# Mutating a minibinder against an Alicyclobacillus transcriptional regulator

The surface this minibinder covered was a largely helical face of a helix-turn-helix transcriptional regulator from Alicyclobacillus. It combined hydrophobic side chains, charged groups and exposed backbone, and extended to the target's N-terminus.

Target sequence: MVMLNVNVEKLSDLLLERGWSQQRLAKELCVNPSYVSLVVNRRRNPSSRFVSGVLSAFPSVRFEELFKVS

Starting binder, 93 residues: SKRLEEISDIMNLALKAEDPEEALALFQRFVEAVEEFARESGGSEALERMLKEFAELAEKRREESDEEEFMYDLIWFVMQLYVAVMEEEEEQQ

The two are predicted to dock like this:
Amino acid sequence: MVMLNVNVEKLSDLLLERGWSQQRLAKELCVNPSYVSLVVNRRRNPSSRFVSGVLSAFPSVRFEELFKVS
Amino acid sequence: SKRLEEISDIMNLALKAEDPEEALALFQRFVEAVEEFARESGGSEALERMLKEFAELAEKRREESDEEEFMYDLIWFVMQLYVAVMEEEEEQQ
């Protein structure tokens, strides 16, 4: 199983630029806000839904900018 | 390397594709690029094993999963293959 680390600073900047809360992100990804919080706090490994959803929401951003193998 | 850039580019397109047919074509291209990487690297046993597992999993999950679940399973495995490629490259340096 691959463990991914979220670049929290980059994700936070993207959300701020878009005017999105974590709750809005959760809505756009069709996941629970508590799940988003766990991923952002690195207490849960990001699912493929989270990864694909974030990259689709921010299409100019590459996987490598937001996710790093631990 | 140009092969690693190609693999990364295809993966990034595949992860963002909204059309299932486009996504599947990109997943196929991604696998082909990883196969070429493995051959150029002198035949990585780990990558070859993962490629075989990917093909077997994709065939089985297509029969058992609804289409959305199947697509997320493929995305998950694409991410696993990508990491394995990057780990192989790091070990060779």
């Amino acid at each position: 199983m691959v463990m991914l680390n979220v670049n929290v600073e980059k994700l936070s900047d993207l959300l701020l630029e878009r005017g999105w809360s974590q709750q809005r992100l959760a809505k756009e990804l069709c996941v629970n806000p508590s799940y988003v919080s766990l991923v952002v706090n690195r207490r849960r490994n990001p699912s493929s839904r989270f990864v694909s959803g974030v990259l689709s929401a921010f299409p100019s951003v590459r996987f490598e900018e937001l996710f790093k193998v631990s | 390397s140009k092969r690693l850039e190609e693999i990364s580019d295809i993966m990034n397109l595949a992860l963002k594709a909204e059309d299932p047919e486009e996504a599947l074509a990109l997943f196929q291209r991604f696998v082909e690029a990883v196969e070429e990487f493995a051959r150029e690297s002198g035949g990585s046993e780990a990558l070859e094993r993962m490629l075989k597992e990917f093909a077997e999993l994709a065939e089985k999950r297509r029969e058992e999963s609804d289409e959305e679940e199947f697509m997320y399973d493929l995305i998950w495995f694409v991410m696993q293959l990508y990491v394995a490629v990057m780990e192989e490259e790091e070990e060779q340096q």

The binder's first helix lay along the target's Leu55 and Pro59 to Glu64, while its fourth ran from the target's Ser48 and Arg49 to Val2 and Val69. Both met target Phe63.

Every structure and binding outcome here came from computation, not experiment. Each round mutated the best binder so far, called the reference.

## Round 1: Asn12 to Tyr, Leu15 to Tyr, Lys16 to Thr, Gln80 to Trp

These mutations were expected to weaken binding greatly, and were discarded. No reliable complex emerged. Asn12, Lys16 and Gln80 had hydrogen-bonded to target backbone, and Leu15 had rested on target Leu55 and Phe63. Three new aromatic rings may have crowded the interface, but no single mutation could be blamed.

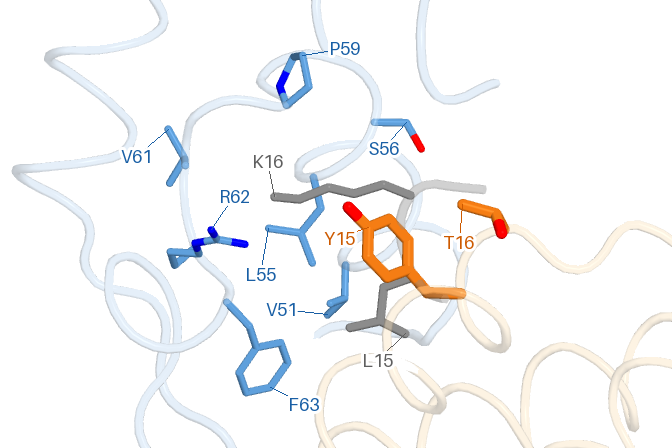
Leu15 to Tyr and Lys16 to Thr near target Leu55, Pro59 and Phe63, with old side chains gray, new ones orange and target residues blue. Each close-up shows one of several predicted models, with close polar atoms joined by dashes; only those that persist from model to model count as bonds in the text.

## Round 2: Asp66 to Gly

Predicted binding barely changed, and the reference stayed. Neither residue at this loop position made lasting contact with the target.

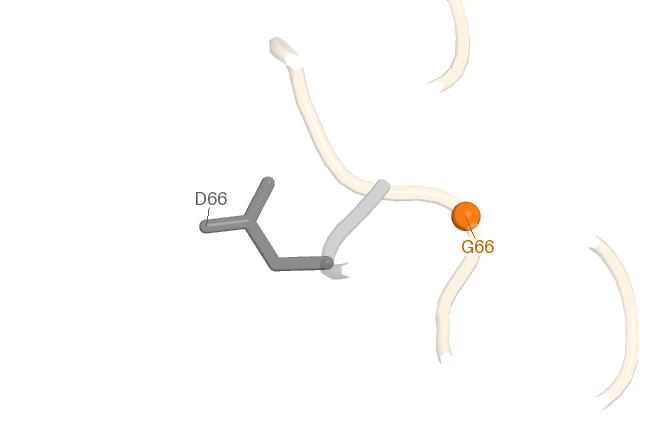
Asp66 to Gly, with the old binder overlaid on the new pose and no target residue close enough to draw.

## Round 3: Ser8 to His, Asp9 to Trp, Leu15 to Gln, Lys16 to Glu

The model indicated a much weaker interface, and the set was dropped. Ser8 had hydrogen-bonded to target Arg62 and Glu64, and Asp9 had formed a salt bridge with Arg62. The set removed that charge, made Leu15 polar and reversed the charge at 16, plausibly too much for the first helix, though no dependable pose remained to inspect.

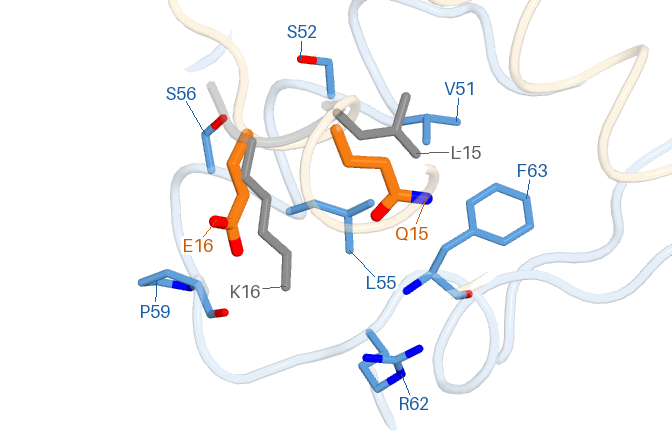
Leu15 to Gln and Lys16 to Glu, overlaid on the earlier pose near target Leu55, Pro59 and Phe63.

## Round 4: Val83 to Ala

The predicted consequence was stronger binding, and this became the reference. Late in the fourth helix, alanine still touched target Val2 and Val69, and the binder's Tyr82 now reached Val69 too. A smaller side chain may have let the helix settle closer, and alanine also suits helices better than valine.

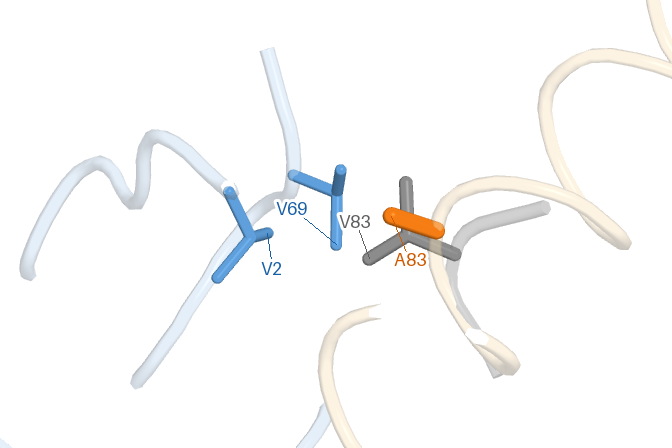
Val83 to Ala beside target Val2 and Val69.

## Round 5: Ser8 to Tyr

This mutation was expected to weaken binding sharply, and was rejected. Serine's small hydroxyl had bonded to target Arg62 and Glu64, whereas tyrosine yielded no trustworthy complex. Its ring probably could not fit where serine had.

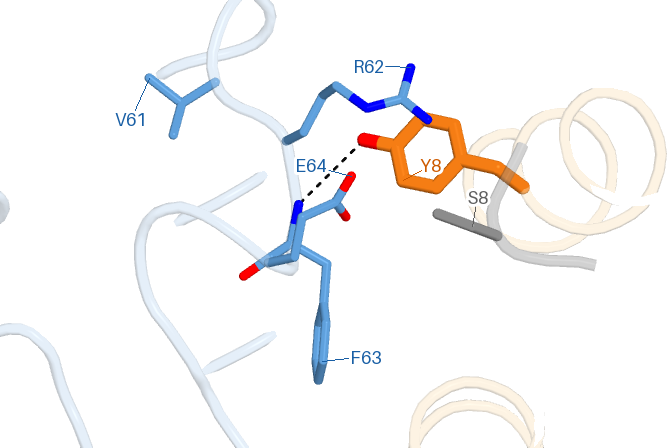
Ser8 to Tyr near target Arg62, Phe63 and Glu64.

## Round 6: Met11 to Ile

Computed binding decreased, so methionine stayed. Met11 had reached from the first helix to target Phe63, but isoleucine, shorter and branched near the backbone, apparently could not. The binder's Tyr82 and Ala83 also lost target Val69, although its Met79 gained target Leu4.

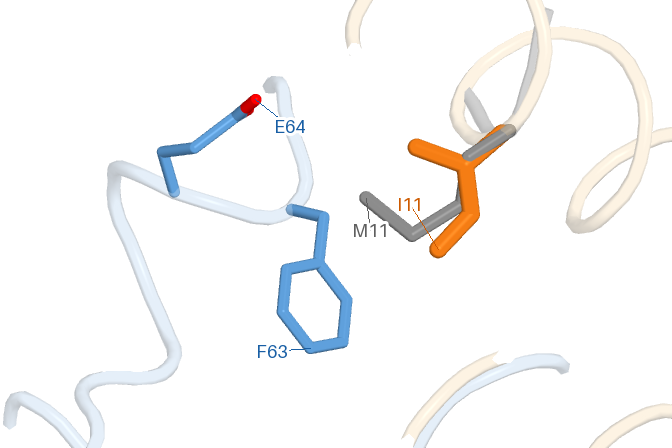
Met11 to Ile near target Phe63 and Glu64.

## Round 7: Met11 to Leu

The model left the interface about as strong, and the reference stood. Leucine branches farther out than isoleucine and kept the contact with target Phe63, suggesting that reach mattered here. As in round 6, the binder's Tyr82 lost Val69 and Met79 gained Leu4, so those shifts alone seemed harmless.

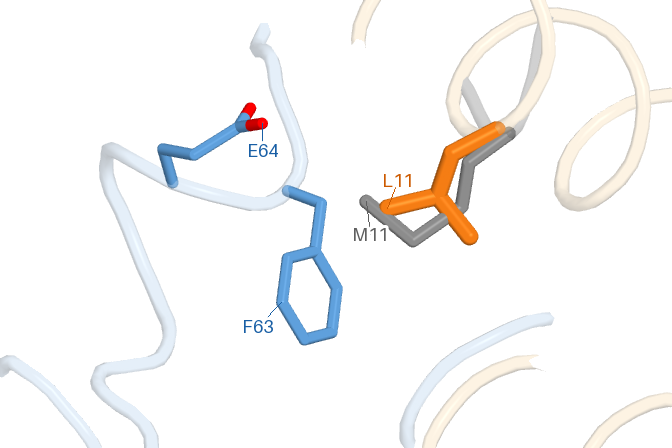
Met11 to Leu near target Phe63 and Glu64.

## Round 8: Asn12 to Tyr, Leu15 to Phe, Tyr82 to Pro, Ala83 to Arg

The modelled consequence was far weaker binding, and none was kept. No credible pose formed. Rings replaced the two first-helix residues flanking target Phe63, proline could have distorted the fourth helix, and arginine brought bulk and charge to target Val2 and Val69. Any of these might have sufficed.

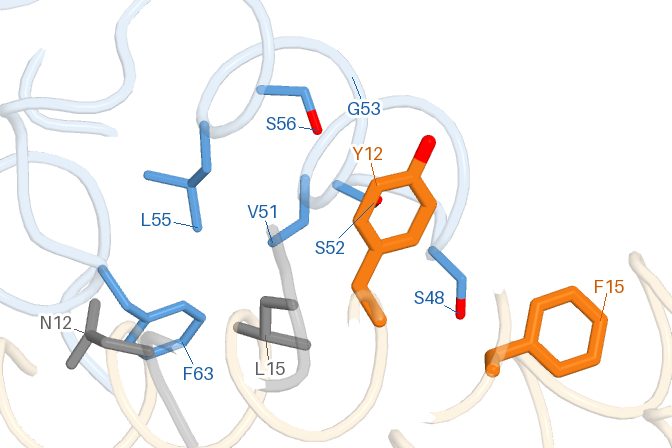
Leu15 to Phe and Asn12 to Tyr, overlaid on the earlier pose near target Ser52, Leu55 and Phe63.

## Round 9: Tyr82 to Met

This change was expected to weaken binding severely, and was dropped. Tyrosine had lain against target Phe63, Glu64 and Val69 and hydrogen-bonded to Glu64. Methionine held none of these, suggesting that the site needed the broad ring, its hydroxyl or both.

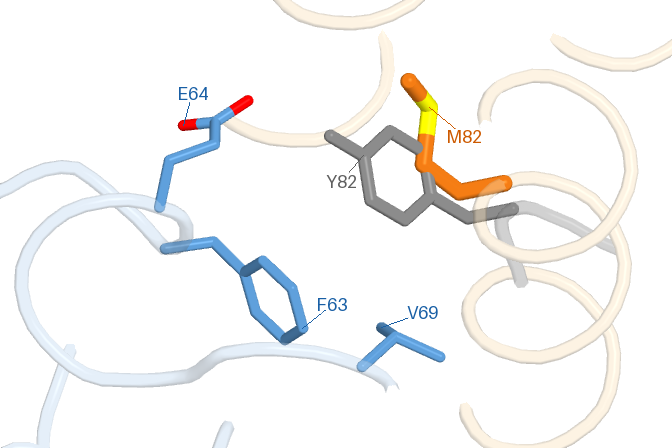
Tyr82 to Met near target Phe63, Glu64 and Val69.

## Round 10: Lys16 to Gln

Predicted binding fell, and lysine was retained. Glutamine kept the hydrogen bonds to target backbone at Pro59 and Val61 and added one at Leu55, but no longer packed against Pro59. Losing length or positive charge may have outweighed the extra bond.

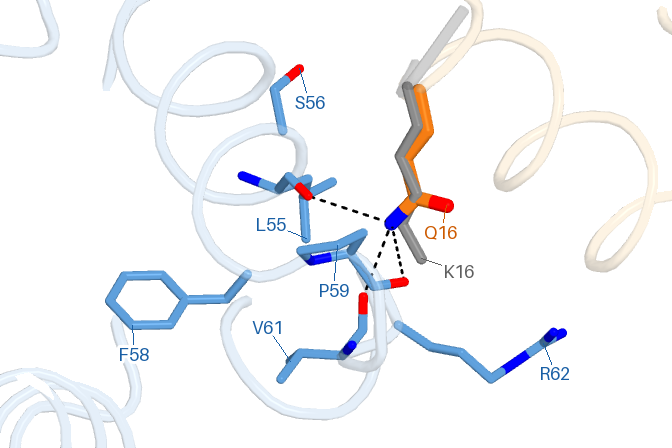
Lys16 to Gln near target Leu55, Pro59 and Val61.

## Round 11: Asp9 to Asn, Ile75 to Leu, Met79 to Phe, Ala83 to Val

The model gave a far weaker interface, so the reference stayed. Asn9 reduced the salt bridge with target Arg62 to a hydrogen bond, while Leu75 kept target Ser48. Phe79 gained target Val2 and Leu4 but lost Ser48, Val83 lost Val2, and the binder's Tyr82 left Phe63 and Val69. Added bulk may have displaced the fourth helix, though the lost charge could also have contributed.

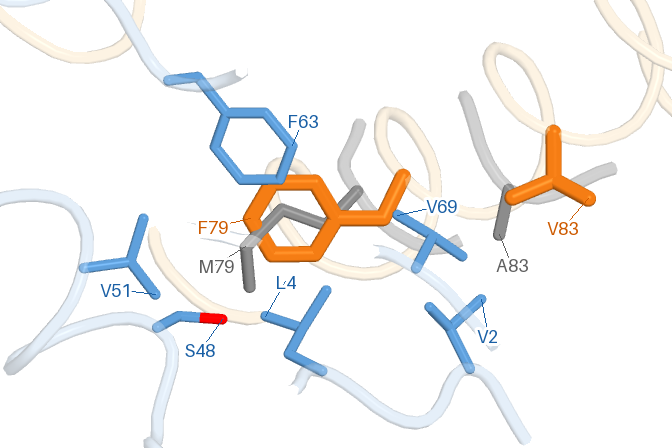
Met79 to Phe and Ala83 to Val near target Val2, Leu4, Phe63 and Val69.

## Round 12: Asp9 to Asn, Asn12 to Gln

The predicted consequence was much weaker binding, and both were discarded. Asn9 again gave up the salt bridge. Gln12 kept asparagine's hydrogen bonds to target Glu64 and the Phe63 backbone, but the binder's Lys16 stopped packing on Pro59, and Tyr82 on Glu64 and Val69. The missing charge and the longer amide were both plausible causes.

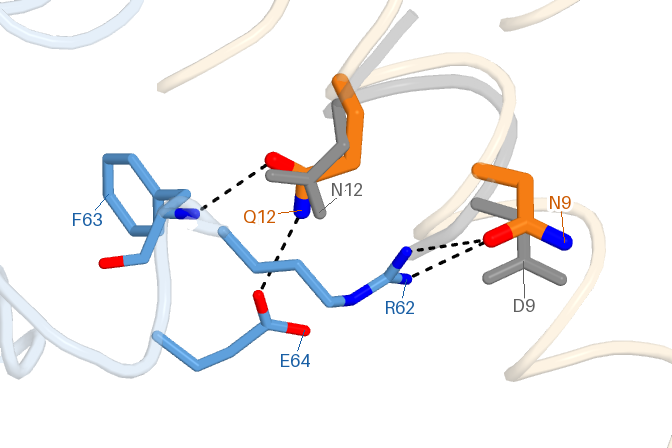
Asn12 to Gln and Asp9 to Asn near target Arg62, Phe63 and Glu64.

## Round 13: Lys16 to Leu, Met79 to Val

This pair was expected to leave binding about as it was, and was not adopted. Leu16 lost the backbone hydrogen bonds and lay against target Leu55 and Ser56. Val79 kept target Phe63 and traded Ser48 and Val51 for Leu4, while the binder's Leu15 picked up Val51. Hydrophobic packing may have offset the lost bonds, or one mutation may have masked the other.

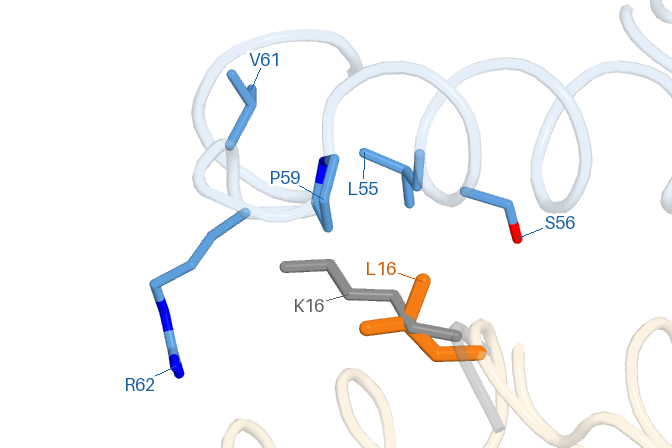
Lys16 to Leu near target Leu55, Ser56 and Pro59.

## Round 14: Ser8 to Gln, Asn12 to Trp, Trp76 to Leu, Tyr82 to Ile

Computed binding dropped steeply, and the set was rejected. No convincing complex remained. Two small hydrogen-bonding residues facing target Arg62 and Glu64 had grown, and the fourth helix had lost two rings, including Trp76 against target Val2. Their separate effects could not be resolved.

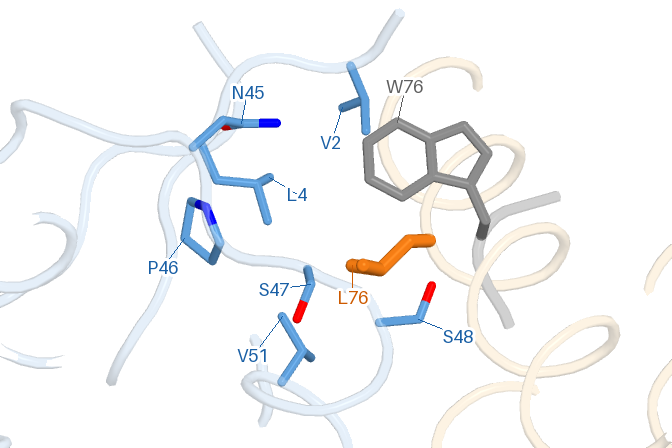
Trp76 to Leu, overlaid on the earlier pose near target Val2, Leu4 and Ser48.

## Round 15: Lys16 to Arg, Asp66 to Gly

The model indicated a stronger interface, and both entered the reference. Arg16 kept lysine's packing on target Leu55 and Pro59 and bonded to the backbone of Leu55, Phe58 and Val61, a natural role for a guanidinium group among carbonyls. Gly66 stayed clear of the target and had been neutral in round 2. That pointed toward arginine, although it was never tried alone.

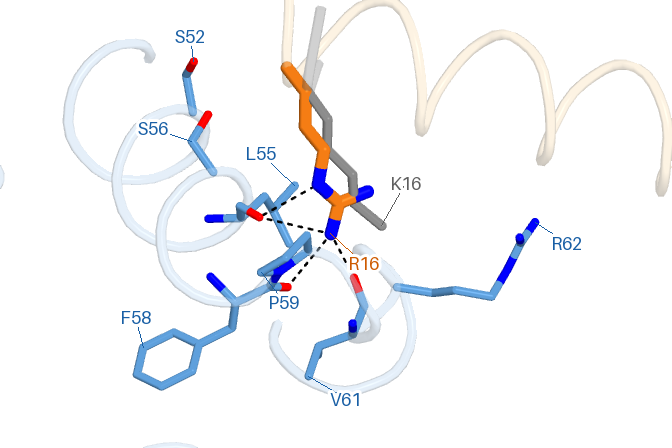
Lys16 to Arg near target Leu55, Phe58, Pro59 and Val61.

## Round 16: Asp19 to Ser, Tyr72 to Leu, Met79 to Ile, Gln80 to Glu

The modelled consequence was stronger binding, and all four were carried forward. Loop position 19 stayed off the target, and Leu72 preserved tyrosine's contacts with target Ser48 and Arg49. Glu80 kept its bond to the target's Val2 backbone but lost Met1. Met79 had by now touched only target Ser48 and Val51, whereas Ile79 met Leu4, Val51 and Phe63. The binder's Trp76 exchanged a backbone hydrogen bond to Ser48 for packing on Val2, Leu4 and Ser48. Better hydrophobic filling was a plausible explanation, but no mutation was isolated.

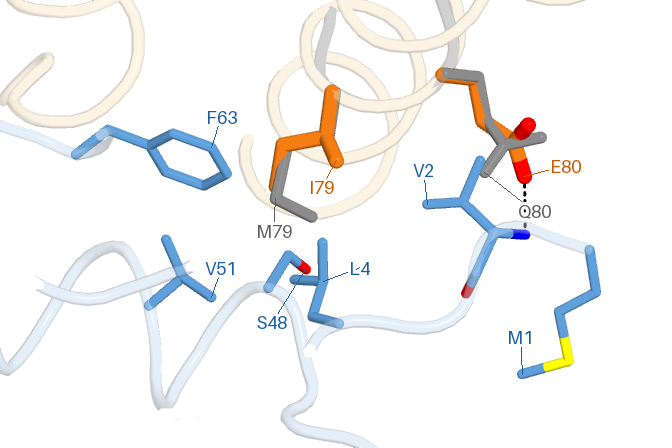
Met79 to Ile and Gln80 to Glu near target Val2, Leu4, Val51 and Phe63.

## Round 17: Ser1 to Asp, Ser44 to Ala

These mutations were expected to weaken binding greatly, and were dropped. The complex could no longer be placed reliably. Neither loop serine had steadily touched the target, so the contacts offered no explanation.

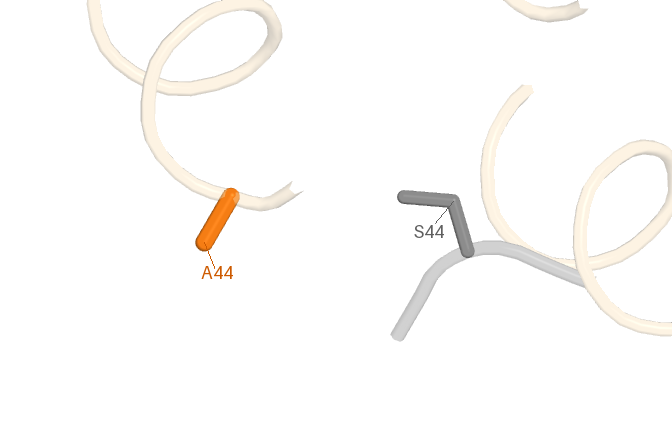
Ser44 to Ala, overlaid on the earlier pose with no target residue close enough to draw.

## The final design

The round 16 design was the best overall, with a confidently modelled interface and far better predicted binding than the start. It carried Arg16, Ser19, Gly66, Leu72, Ile79, Glu80 and Ala83.

Final sequence: SKRLEEISDIMNLALRAESPEEALALFQRFVEAVEEFARESGGSEALERMLKEFAELAEKRREESGEEEFMLDLIWFVIELYAAVMEEEEEQQ

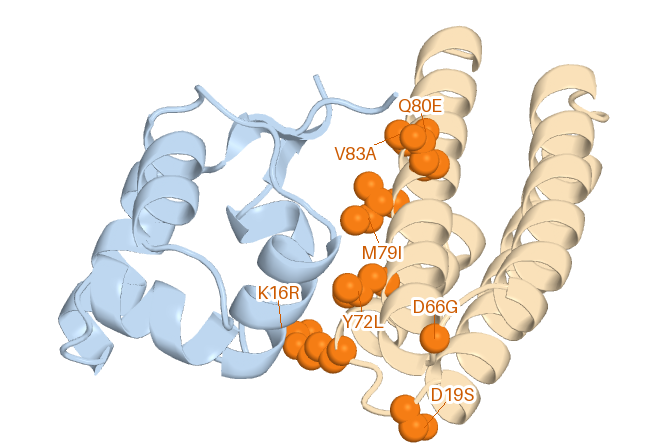
The final complex, with the target pale blue, the binder pale orange and side chains that differ from the start as orange spheres.

## What this target wants from a binder

On the binder's first helix, the predictions favored compact polar residues facing target Arg62 and Glu64: Ser8, Asp9 and Asn12, though only Ser8 was changed alone. Position 11 needed a hydrophobic side chain reaching target Phe63, such as methionine or leucine, with Leu15 nearby. At 16, the best designs had arginine bonding to exposed target backbone, although leucine was tolerated alongside Val79.

On the fourth helix, they favored Tyr82 against target Phe63 and Glu64, and a small alanine at 83. The best design also placed aliphatic Ile79 and aromatic Trp76 against the hydrophobic patch around target Leu4, and kept Glu68 paired with target Arg49.

The predictions argued against a ring at 8, isoleucine at 11, glutamine at 16 and replacing Tyr82. Rings at 12, 15 or 79 and loss of the charge at 9 also warranted caution, though they appeared only in combinations.